Engineer: The target is bleomycin resistance protein: MPKLGAVTPILRIFDIAKAREFYVGFLGLEVQWEHRFDDNAPLYMAVGRDGCVLHLSEHHGDGAPGIAVRIKVEDIAALHRELIGKNYRFARPGLEETPWKSREISVADPFGNRLHFYEEMAA

The starting design is a 90-residue minibinder: MRYPARSAAGNEYLLEPHPATEKAGEPAEVRFDVYDAATGRFLASARVRLRYAGDPSVSYEAQVEDAVRRFGPHIDDHVAFLERQRREHQ

Computed backbone of the complex, before any changes:
Amino acid sequence: MPKLGAVTPILRIFDIAKAREFYVGFLGLEVQWEHRFDDNAPLYMAVGRDGCVLHLSEHHGDGAPGIAVRIKVEDIAALHRELIGKNYRFARPGLEETPWKSREISVADPFGNRLHFYEEMAA
Amino acid sequence: MRYPARSAAGNEYLLEPHPATEKAGEPAEVRFDVYDAATGRFLASARVRLRYAGDPSVSYEAQVEDAVRRFGPHIDDHVAFLERQRREHQ
């Protein structure tokens, strides 16, 4: 039987410096590789941390406006402290508890991509 | 020189480093040409950050070896991206 595996979202970006500031500087992801088909082509980059991989694309037609992704986190309280400690000027996200027994951190990048980090609470 | 590298799934590659064109405001990088280790066929080209750029205590070869180690687990993802792009642009 075929098995589906992990998802790699492709998110549209419009400014490489702002993308690096948000994804690398604020979220603490590392750039795993980059690609341009030539020196003037749009940039495509893979960023990740642990088991989380995102692709960030300047290519016209990649991504979707208003896309949201949910990312499971181990130790979301520690992630929250990390993010607040970065003093990113466009976001100081809260750590919120939901009615369905999870804790969540929600952020948006400069391009309208939404990321929801969550951790399920033990019963 | 070609560096052996092994992906997270165990696929084996050879990486050949080349200087990367620098872009203002971006970190220093190396460009790897990626080859299938068994056949020698060229598969892809990727840019990878040089973590120790500007540190005189770390030789360029040591910086490249560090980049090989960090990129290796992700080579399958990069190759798959290139294969997808070729299909979409044919």
């Amino acid at each position: 039987m075929p098995k589906l595996g992990a998802v790699t979202p492709i998110l549209r970006i419009f400014d490489i410096a702002k993308a690096r500031e948000f994804y690398v500087g604020f979220l603490g992801l590392e750039v795993q590789w980059e690609h341009r088909f030539d020196d003037n082509a749009p940039l495509y980059m893979a960023v990740g941390r642990d088991g989380c991989v995102l692709h960030l694309s300047e290519h016209h037609g990649d991504g979707a406006p208003g896309i949201a992704v949910r990312i499971k986190v181990e130790d979301i309280a520690a992630l929250h402290r990390e993010l607040i400690g970065k003093n990113y000027r466009f976001a100081r996200p809260g750590l919120e508890e939901t009615p369905w027994k999870s804790r969540e951190i929600s952020v948006a990048d400069p391009f309208g991509n939404r990321l929801h980090f969550y951790e399920e609470m033990a019963a | 020189m070609r560096y052996p590298a092994r992906s997270a799934a165990g696929n084996e590659y050879l990486l050949e480093p080349h200087p990367a064109t620098e872009k203002a405001g971006e970190p220093a990088e190396v460009r790897f040409d990626v080859y299938d280790a068994a056949t020698g066929r060229f598969l892809a080209s990727a840019r990878v950050r040089l973590r120790y750029a500007g540190d005189p205590s770390v030789s360029y070869e040591a910086q490249v070896e560090d980049a090989v180690r960090r990129f290796g687990p992700h080579i399958d993802d990069h190759v798959a991206f290139l294969e997808r792009q070729r299909r979409e642009h044919q």

How does it sit?

Analyst: Its fourth strand makes backbone hydrogen bonds with target E34 and H35. Its helix covers an aromatic patch of target W33, H35, F37 and Y44, while a loop reaches target R20, R36 and D39. Every structure and change in binding here is predicted, not measured. Each variant is compared with the reference, the best design so far.

Engineer: What does T21M/D77S do? Binder T21 grazes target D39, and D77, on the helix, hydrogen bonds to target W33 and H55.

Analyst: Computed binding goes down, and no reliable pose emerges. Losing those hydrogen bonds is a plausible cause, though either mutation could contribute.

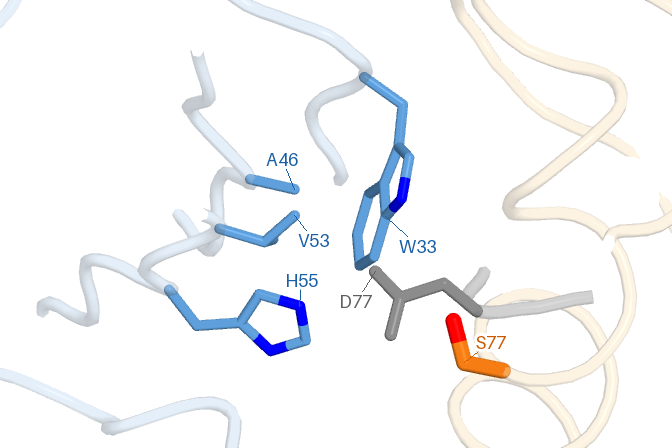
D77S near target W33, A46, V53 and H55, with the old side chain gray, the new one orange and target residues blue. These views use one predicted model apiece and draw its polar contacts as dashes; a bond that most other predictions lack is treated as absent in the text.

Engineer: And D77E, keeping the charge beside target W33 and H55?

Analyst: Computed binding goes down, with the binder's placement uncertain. Glutamate's extra carbon probably moves the carboxylate out of hydrogen-bonding position.

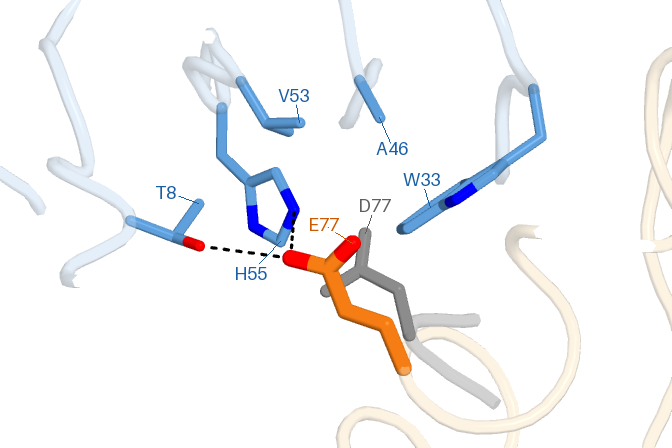
D77E near target W33 and H55.

Engineer: Helix residue L82 rests against target H35 and F37. What about L82D?

Analyst: Down goes computed binding, leaving no dependable pose. Burying a charge against those rings is likely costly.

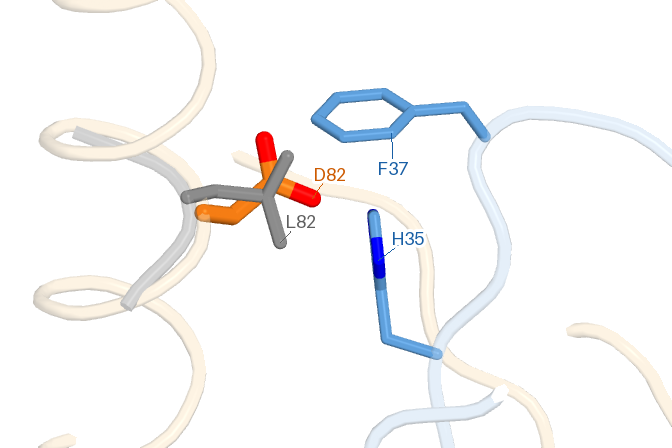
L82D beside target H35 and F37.

Engineer: Loop residue E26 forms salt bridges with target R20 and R36. What happens with E26A?

Analyst: Computed binding holds about level, so the reference stays. Alanine makes no lasting contact, and binder K23 loses its contacts with target R36 and D39. The bridges apparently add little net benefit.

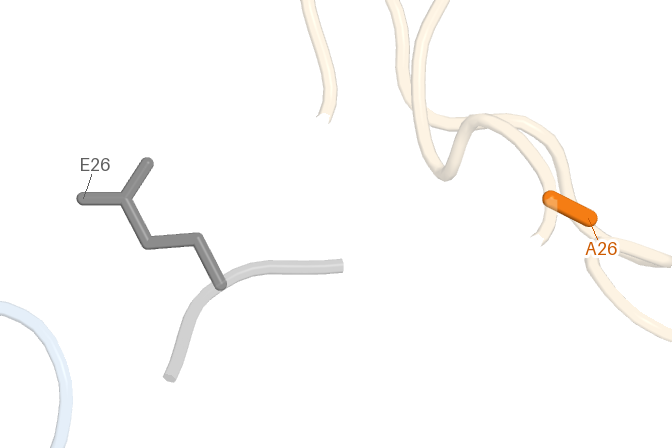
E26A, with the old binder laid onto the new pose.

Engineer: How about E29Y/D77V? E29, on the third strand, sits near the similarly charged target E34, and D77 bonds to target W33 and H55.

Analyst: Computed binding goes down, and the pose is unresolved. Valine cannot make aspartate's side-chain hydrogen bonds, a likely explanation, although the pair does not separate the mutations.

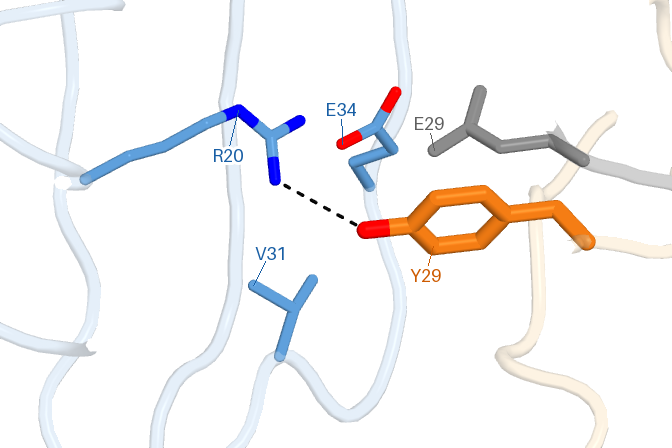
E29Y near target R20, V31 and E34.

Engineer: Helix residue F81 nestles among target W33, H35, F37 and Y44. What does F81L do?

Analyst: It sends computed binding down, with no trustworthy pose. Leucine presumably cannot fill this aromatic pocket as a broad, flat ring does.

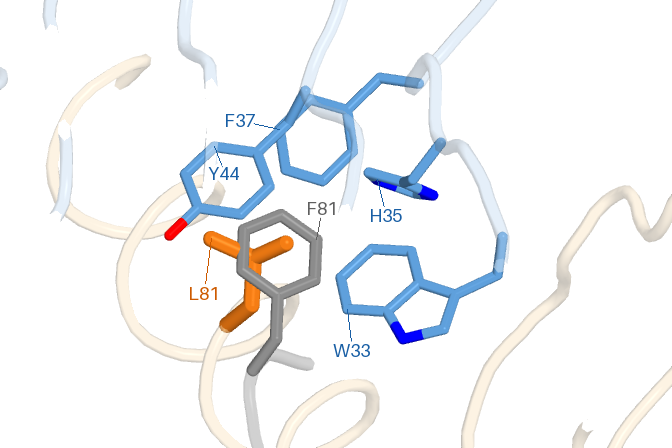
F81L among target W33, H35, F37 and Y44.

Engineer: Further along the helix, Q85 lies against target F37. What about Q85Y?

Analyst: Computed binding goes up, making this the reference. Tyrosine keeps that contact and hydrogen bonds to target H59, while binder T21 gains a bond to target D39. A ring with a polar tip seems suited to this edge of the patch.

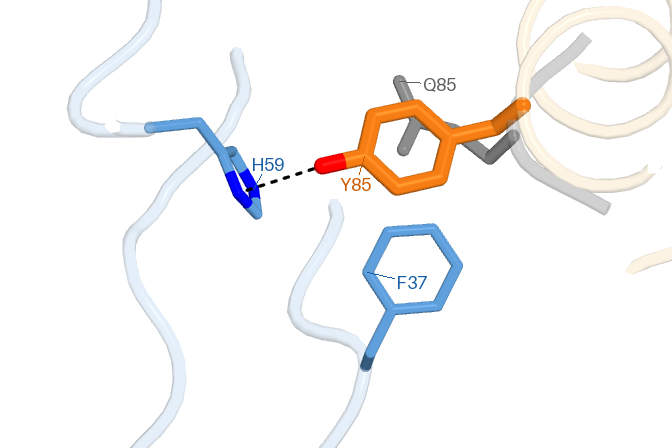
Q85Y beside target F37 and H59.

Engineer: And H78I/Y85L? Helix residue H78 touches target W33, and Y85 meets target F37 and H59.

Analyst: Computed binding goes down. Isoleucine still touches target W33 and leucine target F37, but hydrogen bonds to target H59 and D39 disappear. Those losses may matter, though neither mutation can be singled out.

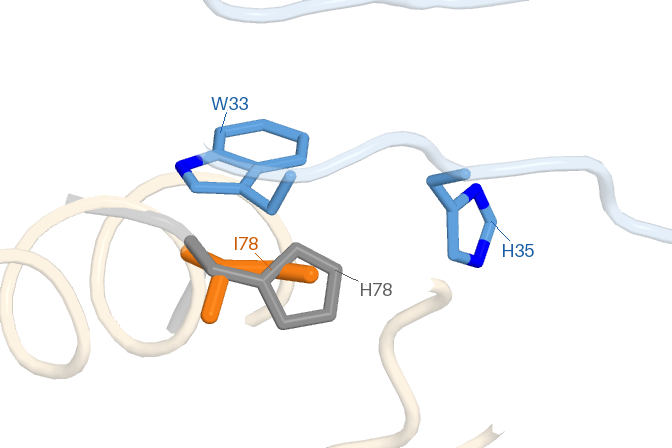
H78I beside target W33 and H35.

Engineer: In this reference, binder E26 pairs with target R36. What does E26F do?

Analyst: Computed binding is essentially unchanged, and the reference stands. The ring finds no steady partner, again suggesting that the salt bridge is dispensable.

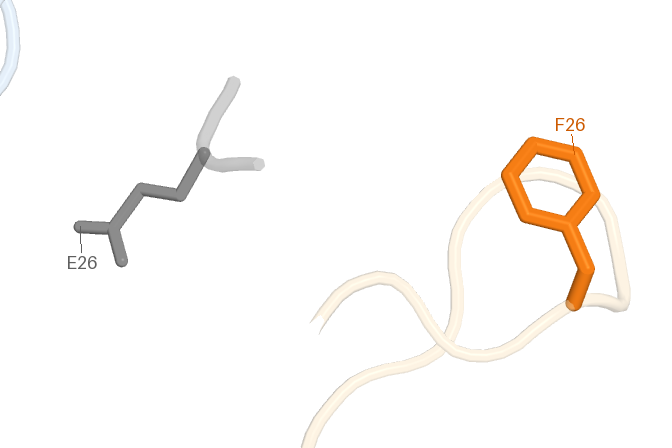
E26F, with the old binder superimposed on the new pose.

Engineer: What about K23R/R47D? Loop residue K23 touches target R36 and bonds to the backbone of target D39. R47, on the fourth strand, pairs backbones with target E34, bridges to target D39 and lies near target R36.

Analyst: Computed binding goes up, and both mutations carry forward. Binder R23 keeps lysine's contacts, while D47 retains the backbone bond but loses the bridge. Removing a positive charge near target R36 may help, but the credit belongs to the pair.

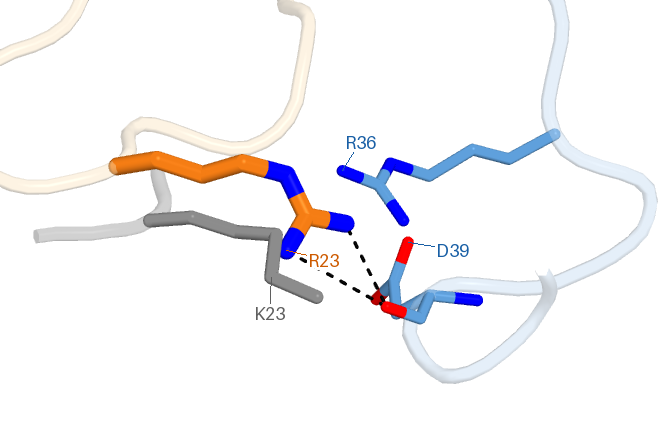
K23R beside target R36 and D39.

Engineer: And T21K/E29Y? Binder T21 hydrogen bonds to target D39, and E29 remains near target E34.

Analyst: Computed binding stays about the same, so neither is kept. Lysine forms a salt bridge with target D39, tyrosine has no stable contact, and binder R23 loses its bond to the target backbone. Gains and losses may cancel.

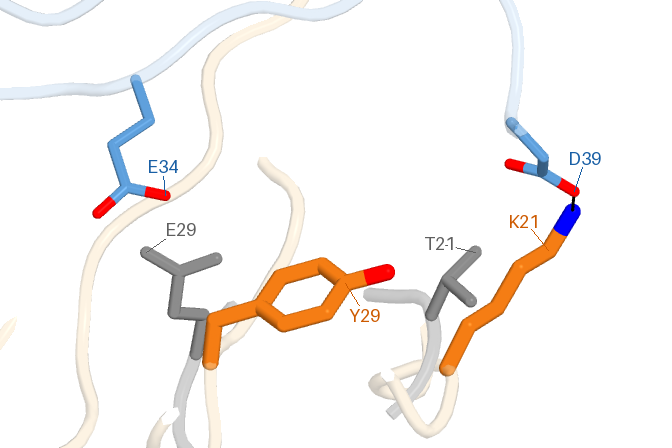
T21K/E29Y near target E34 and D39.

Engineer: R49, on the fourth strand, touches target V31, bridges to target E34 and sits near target R20. How does R49I fare?

Analyst: Computed binding goes up, giving a new reference. Isoleucine keeps the contact with target V31, and binder P27 settles against target R20. A compact hydrophobic group probably suits the valine while removing repulsion between arginines.

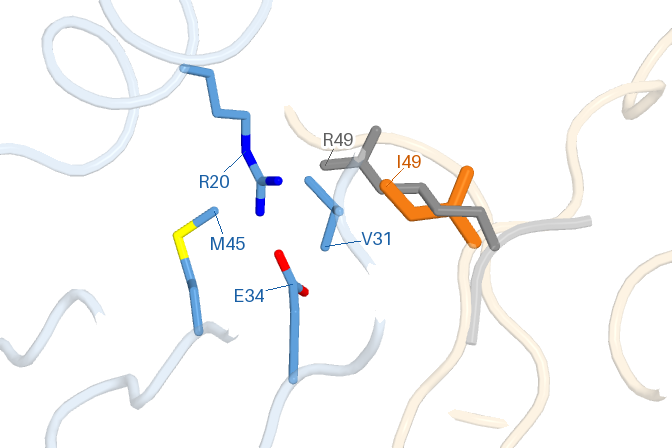
R49I near target R20, V31, E34 and M45.

Engineer: What about I49Y/H74S? Binder I49 touches target V31, and helix residue H74 leans on target Q32.

Analyst: Computed binding goes down sharply. Both contacts persist, and serine even adds a hydrogen bond to target Q32, so the contacts do not explain the drop.

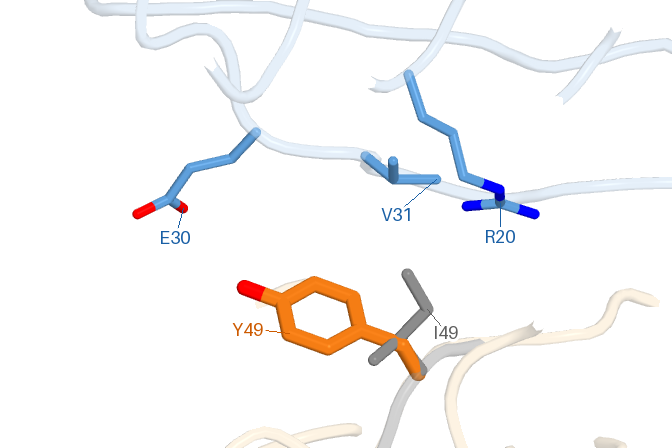
I49Y near target R20, E30 and V31.

Engineer: Binder E26 now bridges to target R20 and R36, close to target E34. What does E26W do?

Analyst: It takes computed binding down. Tryptophan trades the bridges for contact with target I16. Since alanine and phenylalanine are tolerated in earlier references, bulk seems a likelier cause than lost charge.

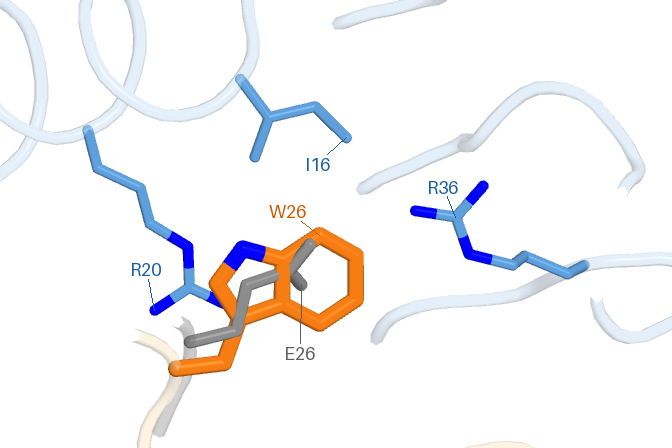
E26W near target I16, R20 and R36.

Engineer: And P27A/H78L? Loop residue P27 rests on target R20, and binder H78 on target W33.

Analyst: Computed binding goes far down. Leucine touches target W33 and H35, but alanine loses proline's contact and binder T21 lets go of target D39. A looser loop or the loss of histidine's polar ring could be responsible.

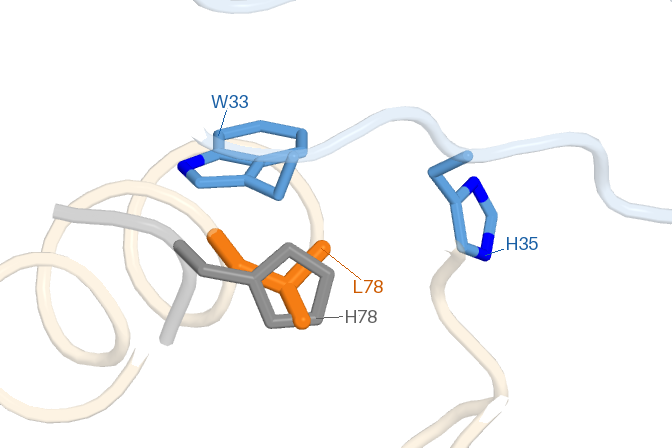
H78L beside target W33 and H35.

Engineer: A46, on the fourth strand, only brushes target W33 and E34. What happens with A46P?

Analyst: Computed binding goes down steeply. Proline touches target H35, and contacts shift elsewhere, with binder T21 losing target D39. Lacking an amide hydrogen and restricting the backbone, proline probably distorts the strand.

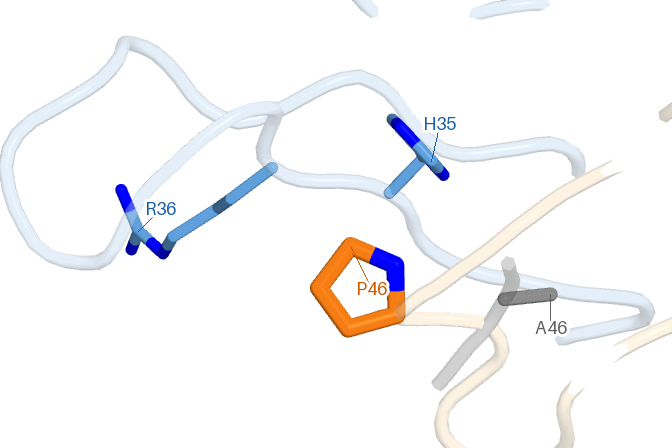
A46P near target H35 and R36, with the old binder laid onto the new pose.

Engineer: How about E26W/D47G? Binder E26 bridges to target R20 and R36, while D47 lies against target E34 and pairs with its backbone.

Analyst: Computed binding goes down a long way. Tryptophan contacts target I16, R20, E34, L43 and M45, and glycine keeps the backbone bond. Because E26W alone costs less, glycine likely adds harm, perhaps by making the strand too flexible.

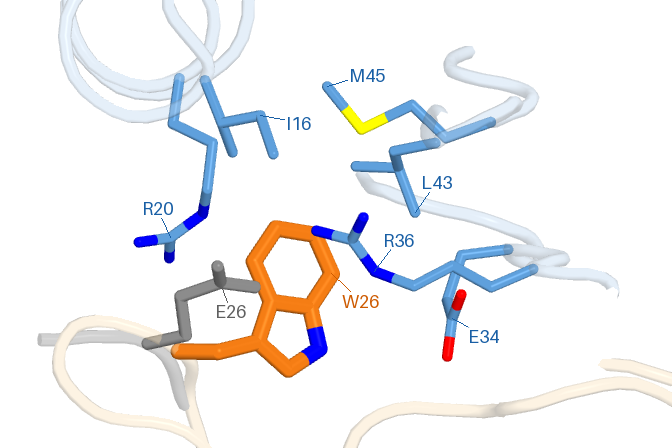
E26W among target I16, R20, E34, R36, L43 and M45.

Engineer: What does L82V do, where the binder's leucine meets target H35 and F37?

Analyst: Computed binding goes up, and the mutation is kept. Valine only skims those rings, but binder S45 and H78 gain hydrogen bonds to target H35. The smaller, still nonpolar side chain may give that histidine room to settle.

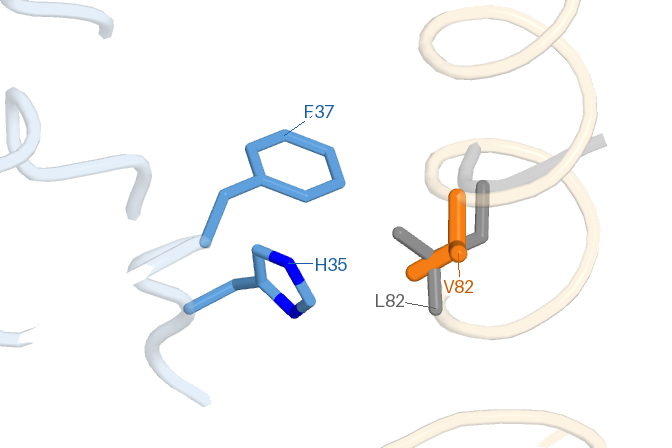
L82V beside target H35 and F37.

Engineer: Which design comes out best overall?

Analyst: The one carrying K23R/R47D/R49I/L82V/Q85Y, with a confidently predicted interface and computed binding far above the start: MRYPARSAAGNEYLLEPHPATERAGEPAEVRFDVYDAATGRFLASADVILRYAGDPSVSYEAQVEDAVRRFGPHIDDHVAFVERYRREHQ

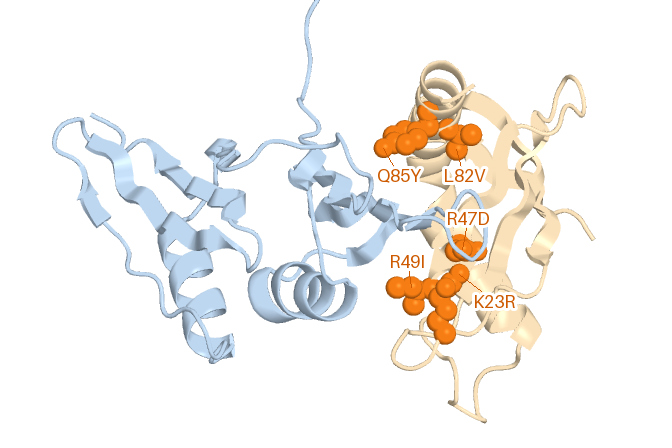
The final complex, with the target pale blue, the binder pale orange and side chains that differ from the start as orange spheres.

Engineer: So what does this target want from a binder?

Analyst: The predictions favor a helix fitted to the aromatic patch: a short carboxylate at 77 for target W33 and H55, phenylalanine at 81, a small nonpolar residue at 82, and tyrosine at 85 for target F37 and H59. Histidines at binder 74 and 78 look worth keeping, though the evidence comes only from paired mutations.

Along the binder's strand, they favor backbone bonding through 45 and 47, with a compact hydrophobic residue at 49 against target V31. Aspartate at 47 is favored together with arginine at 23, which reaches target D39, while the charge at binder 26 appears optional. They argue against replacing binder D77 or F81, and against aspartate at 82, tryptophan at 26, proline at 46 and probably glycine at 47.